# Nanobody substitutions against ribosomal RNA large subunit methyltransferase H

Target, from a Gammaproteobacteria bacterium: MLKLEIISIGTAYPAWIKDALSEYQKRLGNQCKLSLKEIPIVKNNKKGNSSEKKLEEGNRIESFIDRSSYIVAMDQKGSQWTSESLAKKLVAWSLSKSKFQFLIGGPEGLSSAVLDRSDIIWSLSKLTLPHALARLVLLEQLYRAFMINNKHPYHR

Starting nanobody, numbered sequentially along the chain: QVQLVESGGGLVQPGGSLRLSCAASGSILRLSTVGWYRQAPGEQRESVASMTPRGSANYADSVKGRFTISRDNAKNTVALQMNSLKPEDTAVYYCHALDFQSEDILDYWGQGTQVTVSS

Predicted starting complex, target first:
Amino acid sequence: MLKLEIISIGTAYPAWIKDALSEYQKRLGNQCKLSLKEIPIVKNNKKGNSSEKKLEEGNRIESFIDRSSYIVAMDQKGSQWTSESLAKKLVAWSLSKSKFQFLIGGPEGLSSAVLDRSDIIWSLSKLTLPHALARLVLLEQLYRAFMINNKHPYHR
Amino acid sequence: QVQLVESGGGLVQPGGSLRLSCAASGSILRLSTVGWYRQAPGEQRESVASMTPRGSANYADSVKGRFTISRDNAKNTVALQMNSLKPEDTAVYYCHALDFQSEDILDYWGQGTQVTVSS
């Protein structure tokens, strides 16, 4: 069974976000082994420099990357795909890797070091999304991709 | 228009070594999964080794410990070091690249280089 891990910056979410995440975990549980890893946001404790926050958050993300995983970086400057394209890619990726790790940065985004160590850079939207909502959109798109591959009418 | 060009094939005695190289036109390899396939006469083309953009490698069981895939993104090349060669390794070897970054999944093949292991 395919293993999916979402590694994201941020741990404090409104109840409606937590409820939605729980719903997607249930839906995806029949399709894959889903893991959510939440990393606290780096606070302003010294200089408050956005580049330093980004770098520290990147270092924390890198500590959870498995050597054998296919690494998908979520970044607004990445490629955009249709749901059908994502479904095809998910099948193709699974032929050689059994674990995928999806990386979502904090408010400052992913560091260039993390992006350089990723296998693919994917953009969910040209629009700016808060990181909590980006995580929900990612889970929805992954679920939809599974339903496309199962030929389920969920995808019209 | 991406082109992949293999080099380094040839005739070698059992137990010998060869290093295959593959040069790509353009910068496609940086974000591609690269690999080597081989095909002996009358057989299906089979995967030998592959490597993801970040450097995660996979090998066929028949070549583990003997073959090593590497990539040099700055030179836009991929290589296959083949040690302890056996007659069973005789085949045409093909360089392969998979680009998952675009909307379509795009794959590219070289024209192949012959490797012959014979006494």
């Amino acid at each position: 069974m395919l293993k999916l891990e979402i590694i994201s910056i941020g741990t404090a979410y409104p109840a409606w976000i937590k409820d939605a995440l729980s719903e997607y975990q249930k839906r995806l549980g029949n399709q894959c082994k889903l893991s959510l890893k939440e990393i606290p946001i780096v606070k302003n404790n010294k200089k408050g420099n956005s580049s330093e926050k980004k770098l520290e958050e990147g270092n924390r993300i890198e500590s959870f990357i498995d050597r054998s995983s296919y690494i998908v970086a979520m970044d607004q400057k990445g490629s955009q795909w249709t749901s059908e394209s994502l479904a095809k890619k998910l099948v193709a990726w699974s032929l050689s890797k059994s674990k995928f790790q999806f990386l979502i940065g904090g408010p400052e985004g992913l560091s260039s070091a993390v992006l350089d160590r990723s296998d693919i850079i994917w953009s969910l939207s040209k629009l700016t999304l808060p990181h909590a909502l980006a995580r929900l959109v990612l889970l929805e798109q992954l679920y939809r991709a599974f339903m496309i591959n199962n030929k389920h009418p969920y995808h019209r | 228009q991406v082109q992949l060009v293999e080099s380094g094939g040839g005739l070698v005695q059992p137990g010998g070594s060869l290093r295959l190289s593959c040069a790509a036109s353009g910068s496609i390899l940086r974000l591609s999964t690269v690999g080597w396939y081989r095909q002996a006469p009358g057989e299906q083309r089979e995967s030998v080794a592959s490597m993801t953009p970040r450097g995660s490698a996979n090998y066929a069981d028949s070549v583990k410990g003997r073959f090593t895939i590497s990539r040099d993104n700055a030179k836009n090349t991929v290589a296959l070091q083949m040690n302890s060669l056996k007659p069973e390794d005789t085949a045409v070897y093909y360089c392969h690249a998979l680009d998952f970054q675009s909307e379509d999944i795009l794959d590219y093949w070289g024209q192949g280089t012959q490797v012959t292991v014979s006494s």

All structures and binding outcomes here are computed predictions, not measurements.

## CDR1 at target Tyr70

The mutant Thr33→Ile is a poorer predicted binder than the template, meaning the best design so far. Thr33, in CDR1, only grazes target Tyr70. Isoleucine replaces its hydroxyl with hydrocarbon, which might suit an aromatic neighbor, but the complex can no longer be modelled reliably. So faint a contact does not explain the loss.

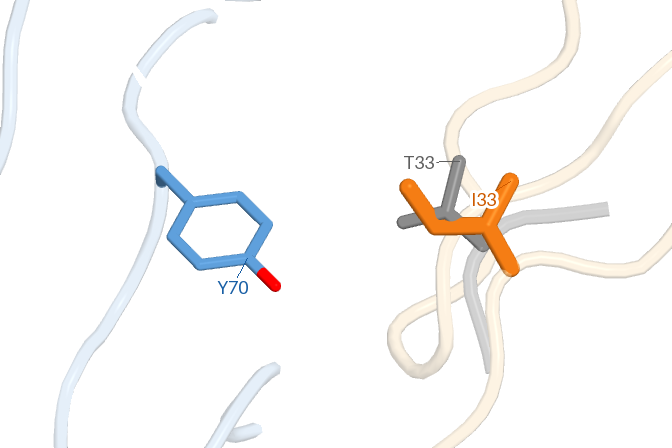
Thr33→Ile beside target Tyr70, with the old side chain gray, the new one orange and target residues blue. Dashes in these pictures mark polar contacts in a single prediction; some don't hold up in repeat predictions, and the text doesn't count them.

## CDR2 and CDR3 at target Asp119 and Thr82

Asn58→His/Glu103→His greatly impairs predicted binding. Asn58 in CDR2 merely brushes target Ser96 and Lys97. Glu103 in CDR3 hydrogen-bonds to both the side chain and backbone of target Thr82, while its own backbone bonds to target Ser85 and Lys89. Histidine probably cannot reproduce the carboxylate's bonds, although either substitution could be responsible.

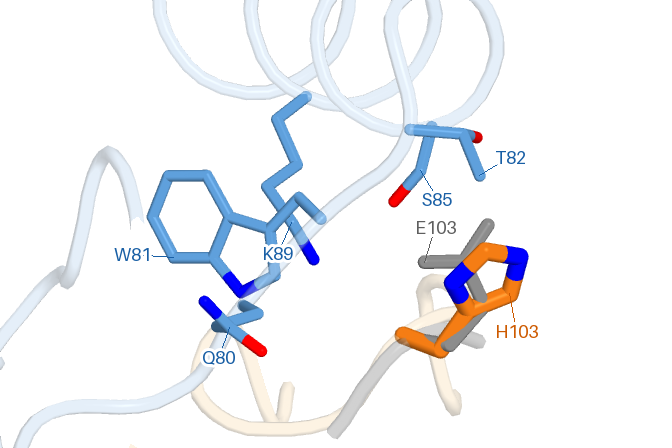
Glu103→His with target Thr82, Ser85 and Lys89.

With Pro53→Leu/Asp104→Tyr, predicted affinity decreases sharply. Pro53 rests against target Asp119 and restricts the CDR2 backbone; Asp104 in CDR3 lies just within reach of target Lys89. The pair may loosen one loop and crowd the other, but no dependable pose emerges to test this.

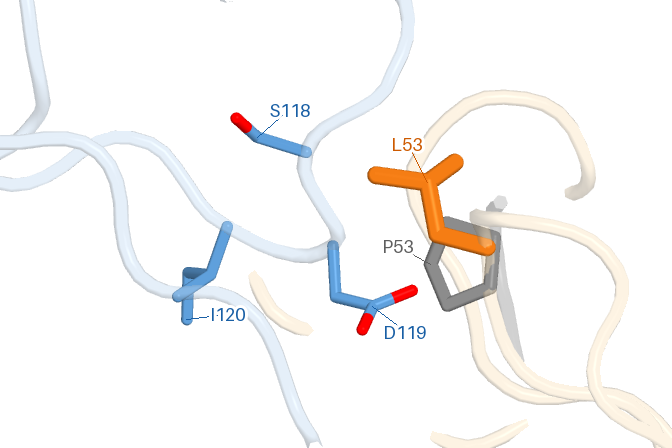
Pro53→Leu, overlaid on the template's pose, near target Ser118, Asp119 and Ile120.

Ser56→Pro/Glu103→Ile is a large predicted loss. Ser56 in CDR2 hydrogen-bonds to target Lys97 and the backbone of target Arg67. Proline lacks its hydroxyl and constrains the loop, while isoleucine cannot make Glu103's side-chain bonds to target Thr82. Both failing combinations that remove Glu103 point toward its importance, though neither isolates it.

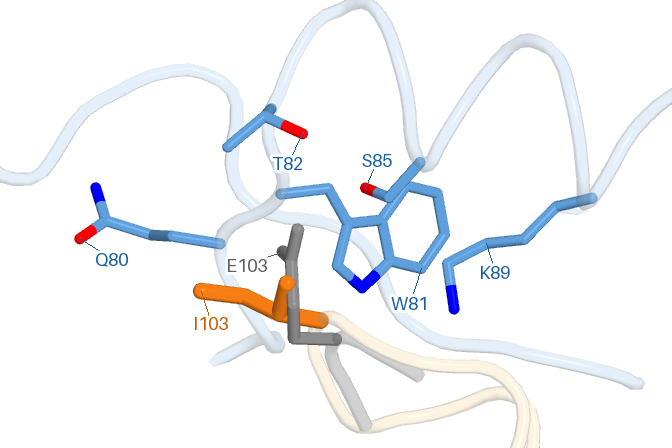
Glu103→Ile with target Thr82, Ser85 and Lys89.

Predicted binding is much weaker for Arg54→Lys. Arg54 in CDR2 forms a salt bridge with target Asp119, hydrogen-bonds to the backbone of target Asp66, Arg67 and Ser69, and lies against target Ile71 and Arg117. Lysine keeps the charge, yet its complex has no convincing placement. The site therefore seems to need arginine's broad, flat guanidinium group, which donates hydrogen bonds in several directions at once.

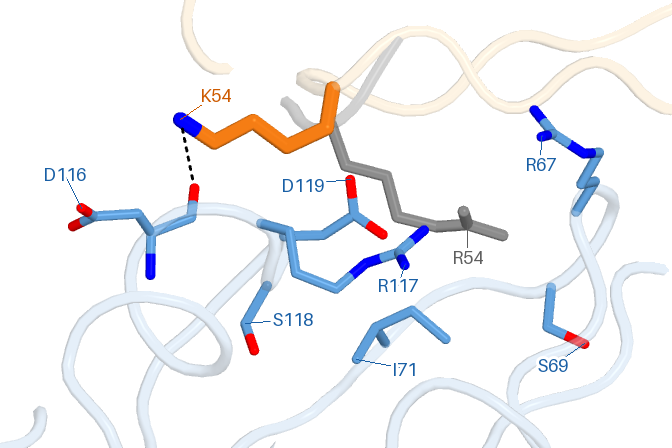
Arg54→Lys among target Arg67, Ser69, Ile71 and Asp119.

Arg54→Asp/Asn58→Asp also makes a far poorer predicted binder. At position 54, a short acidic side chain would face target Asp119 and backbone carbonyls with no hydrogen bonds to donate. The lysine result suggests that losing arginine is enough, whatever the peripheral Asp58 adds.

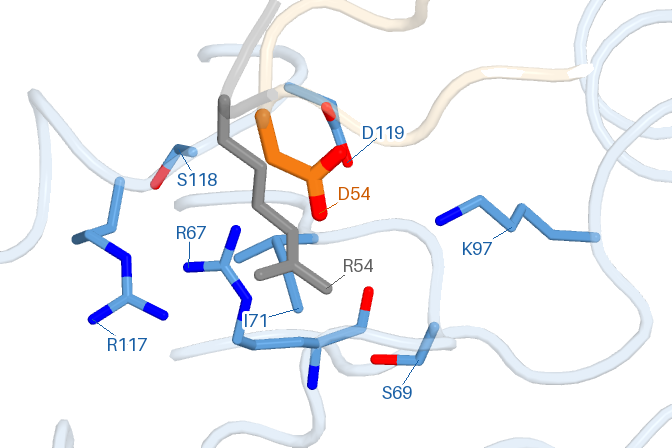
Arg54→Asp among target Arg67, Ser69, Ile71 and Asp119.

## CDR3 along target Ser79 to Trp93

Gln101→Leu is predicted to impair binding. The Gln101 side chain hydrogen-bonds to target Ser79 and the backbone of target Ile121, and its main chain bonds to target Ser79 and Trp81. Leucine is similar in size but has no amide, so it likely leaves polar partners unsatisfied.

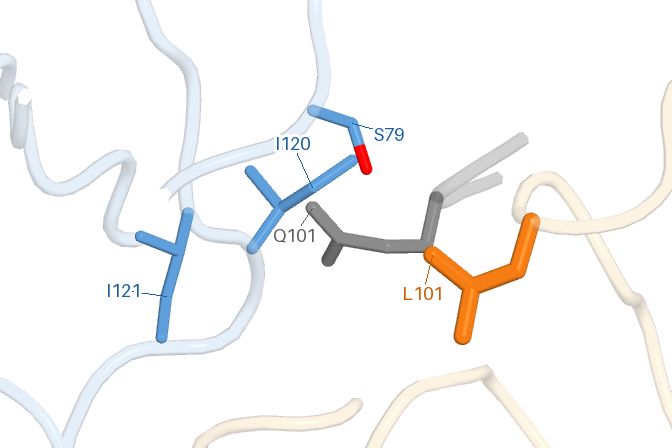
Gln101→Leu, overlaid on the template's pose, near target Ser79, Ile120 and Ile121.

Ile105→Asp brings a steep decrease in predicted affinity. Ile105 sits against Lys88 and Lys89 on a target helix. An acid might seem a natural partner for them, but lysine also has a long hydrocarbon stem. Isoleucine probably covers those stems, which the short, charged aspartate cannot do.

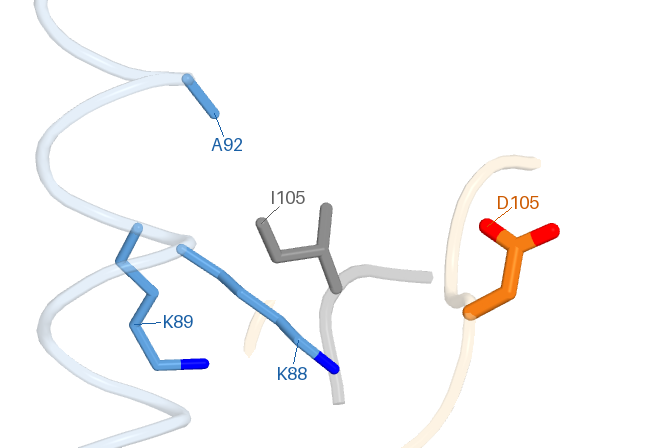
Ile105→Asp, overlaid on the template's pose, beside target Lys88, Lys89 and Ala92.

Pro53→Ser/Phe100→Pro is a heavy predicted loss. Phe100 lays its ring against target Ala92 and Trp93, and its backbone hydrogen-bonds to target Lys89. Proline removes the aromatic surface and could distort CDR3, while Ser53 gives up the proline ring beside target Asp119. Their effects cannot be separated.

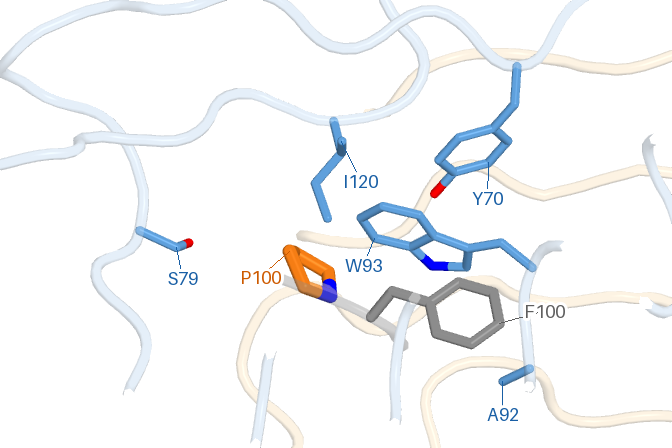
Phe100→Pro near target Ala92 and Trp93.

Phe100→Trp weakens predicted binding. The side chain stays aromatic, but the model no longer settles on a pose. The space beside target Ala92 and Trp93 may fit a phenyl ring better than the larger indole.

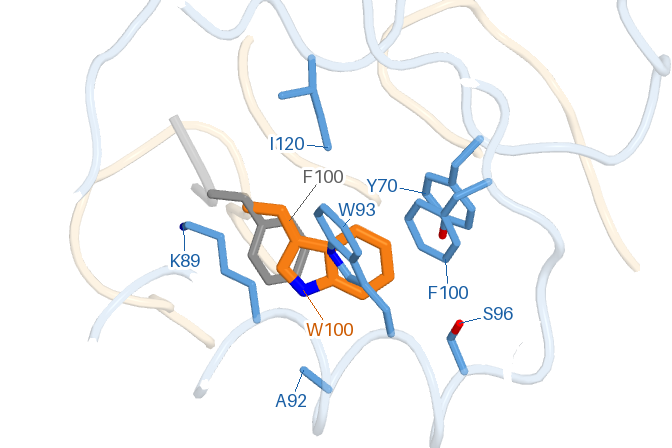
Phe100→Trp near target Tyr70, Ala92 and Trp93.

For Ser32→Gly/Asp104→Pro, predicted affinity falls a long way. Ser32 in CDR1 has no persistent target contact, and Asp104 only skims target Lys89, so lost contacts explain little. Glycine adds flexibility and proline restricts it, and either might disturb a loop's shape.

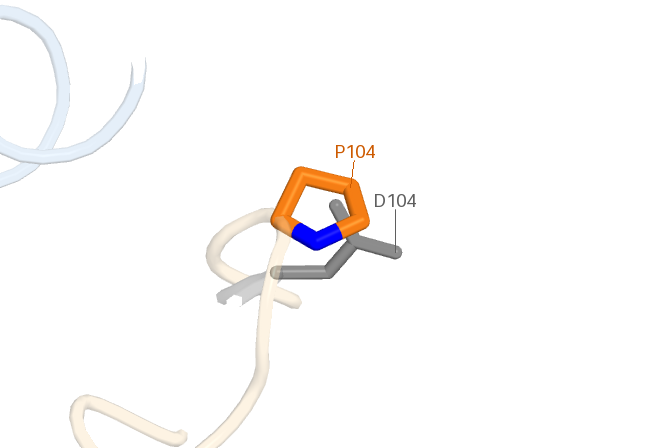
Asp104→Pro, with no target residue close enough to draw.

Ser102→Pro/Asp107→Asn is predicted to impair binding severely. Ser102 hydrogen-bonds to target Lys89 through its backbone, whereas Asp107 makes no lasting contact. Proline could bend the main chain between the well-connected Gln101 and Glu103, though the lost charge at 107 may also matter.

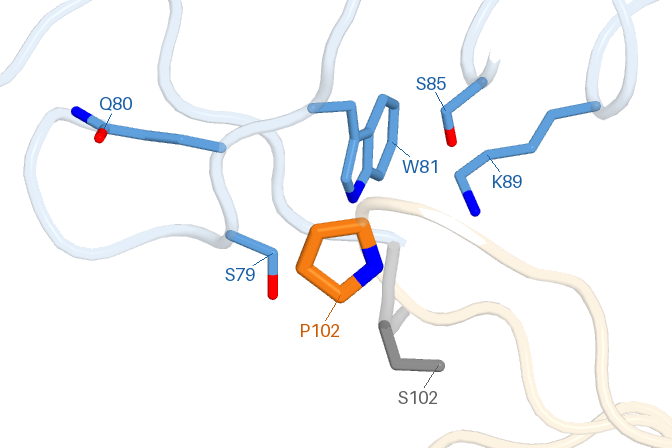
Ser102→Pro, overlaid on the template's pose, near target Ser79, Ser85 and Lys89.

Phe100→Arg yields a much poorer predicted binder. A flexible, charged side chain replaces the ring against the nonpolar surfaces of target Ala92 and Trp93. Taken with the tryptophan and proline mutants, this suggests that the site selects for both hydrophobicity and shape.

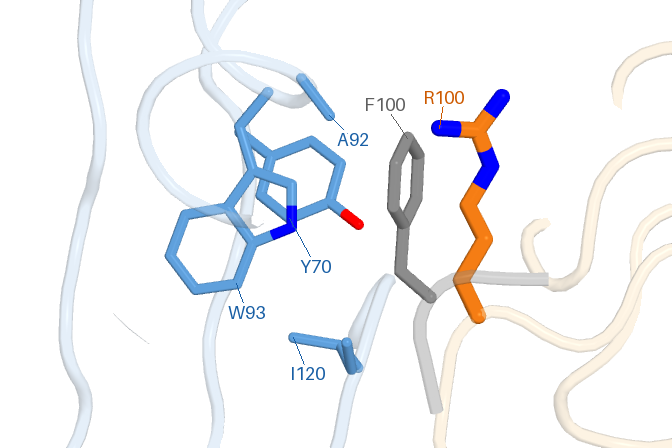
Phe100→Arg near target Tyr70, Ala92 and Trp93.

Predicted binding is far weaker with Thr52→Ala/Gln101→Glu. Alanine removes the CDR2 hydroxyl that bonds to target Asp119. Glutamate keeps glutamine's shape but cannot donate a hydrogen bond to the backbone of target Ile121. Leucine lacks that ability too, so a missing donor fits both results at 101, although Ala52 may share the responsibility here.

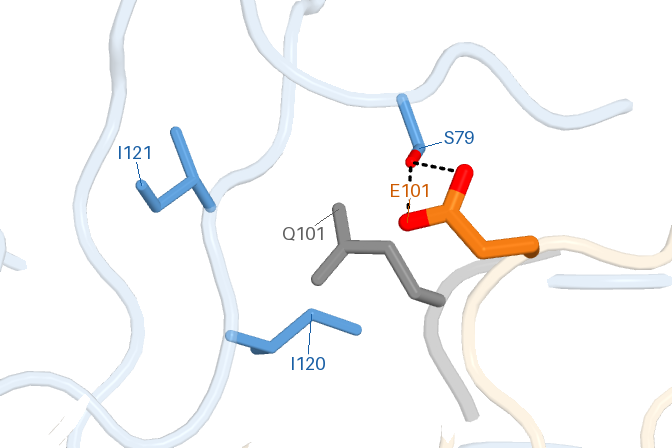
Gln101→Glu near target Ser79, Ile120 and Ile121.

## The base of CDR3 and the edges of the interface

Leu98→Arg is a predicted gain. Neither side chain at this position near the start of CDR3 holds a contact with the target, so the interface contacts offer no explanation. An indirect effect on the loop is possible. The template now carries Arg98.

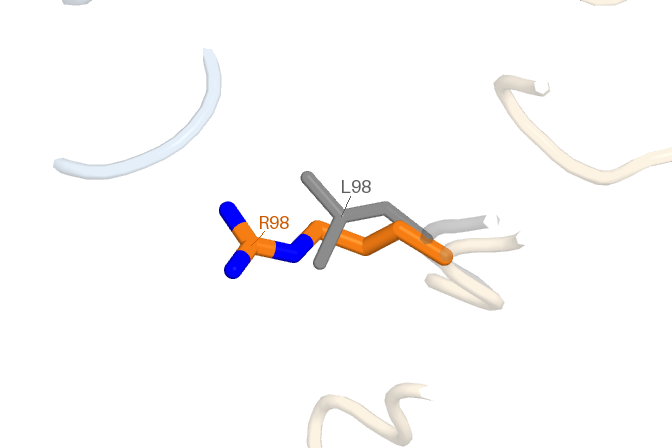
Leu98→Arg, with no target residue close enough to draw.

With Leu31→Phe/Ser56→Tyr, predicted affinity increases greatly. In CDR1, Leu31 scarcely reaches target Asp119, whereas Phe31 lies against target Ile120 and Ile121, nonpolar strand residues suited to an aromatic ring. In CDR2, Tyr56 trades serine's hydrogen bond to target Lys97 for packing against target Arg67, Ser68 and Lys97. Serine itself is thus dispensable, and the earlier Pro56 mutant may have suffered from proline's rigidity or from its partner substitution.

Nearby, nanobody Arg30 gains hydrogen bonds to the backbone of target Leu115, Asp116 and Ser118. In CDR3, Phe100 loses its backbone bond to target Lys89 and Gln101 its packing on target Ile120. The broader grip of CDR1 and CDR2 plausibly outweighs these losses, but neither ring can be credited alone. Both join the template.

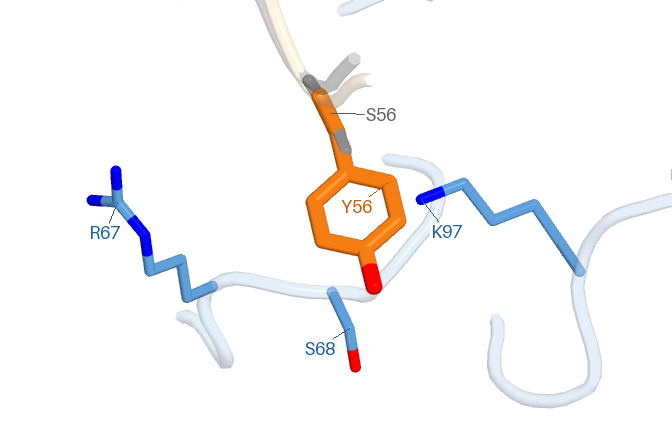
Ser56→Tyr with target Arg67, Ser68 and Lys97.

Ile28→Thr/Thr33→Ile is a better predicted binder than that template, and both substitutions are kept. Position 28 in CDR1 has no stable target contact before or after. Ile33 now packs against target Tyr70, which threonine only grazed. Meanwhile Phe31 loses contact with target Ile120, Tyr56 with target Lys97, and Thr52 its hydrogen bond to target Asp119.

Thr33→Ile alone was a predicted loss in the starting nanobody. The substitutions acquired since may position it better, or Thr28 may supply the benefit; these mutants cannot distinguish the two.

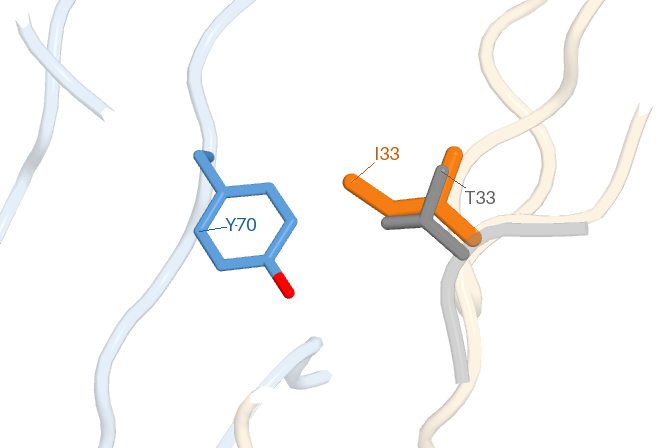
Thr33→Ile beside target Tyr70.

## The whole interface

The best design overall carries Ile28→Thr/Leu31→Phe/Thr33→Ile/Ser56→Tyr/Leu98→Arg. It is a far better predicted binder than the starting nanobody, and its interface is modelled with confidence, with Phe100's backbone bond to target Lys89 present again.

Final sequence: QVQLVESGGGLVQPGGSLRLSCAASGSTLRFSIVGWYRQAPGEQRESVASMTPRGYANYADSVKGRFTISRDNAKNTVALQMNSLKPEDTAVYYCHARDFQSEDILDYWGQGTQVTVSS

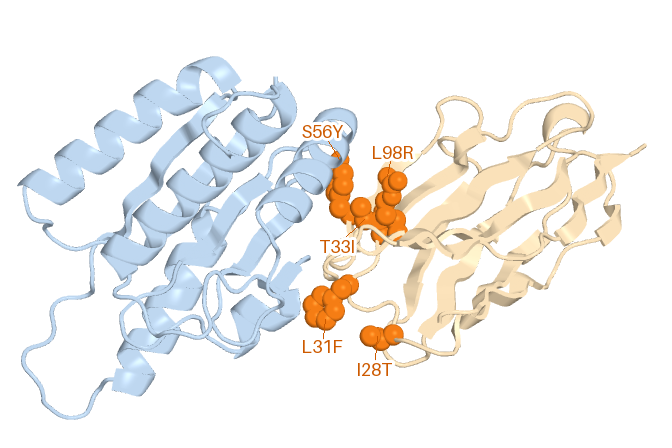
The final complex, with the target pale blue, the nanobody pale orange and side chains that differ from the start as orange spheres.

The predictions favor a binder that keeps a precise polar core. Arg54 ties target Asp119 to the backbone around target Asp66 to Ser69, and Gln101 offers a neutral amide to target Ser79 and Ile121. Glu103 at target Thr82 also looks worth preserving, though it was only replaced in pairs. Beside this core, they favor a phenyl ring at 100 for target Ala92 and Trp93, and a nonpolar side chain at 105 for target Lys88 and Lys89.

Predicted gains accompany added packing at the edges: Phe31 on target Ile121, Tyr56 on target Arg67 and Ser68, and, in this background, Ile33 on target Tyr70. Arg30 reaches the target backbone nearby, and Arg98 is favored without a steady contact. The predictions disfavor lysine in place of Arg54, loss of the amide at 101, extra bulk or charge at 100, and aspartate at 105. New prolines in CDR2 or CDR3 also appear risky, although each was tested alongside another substitution.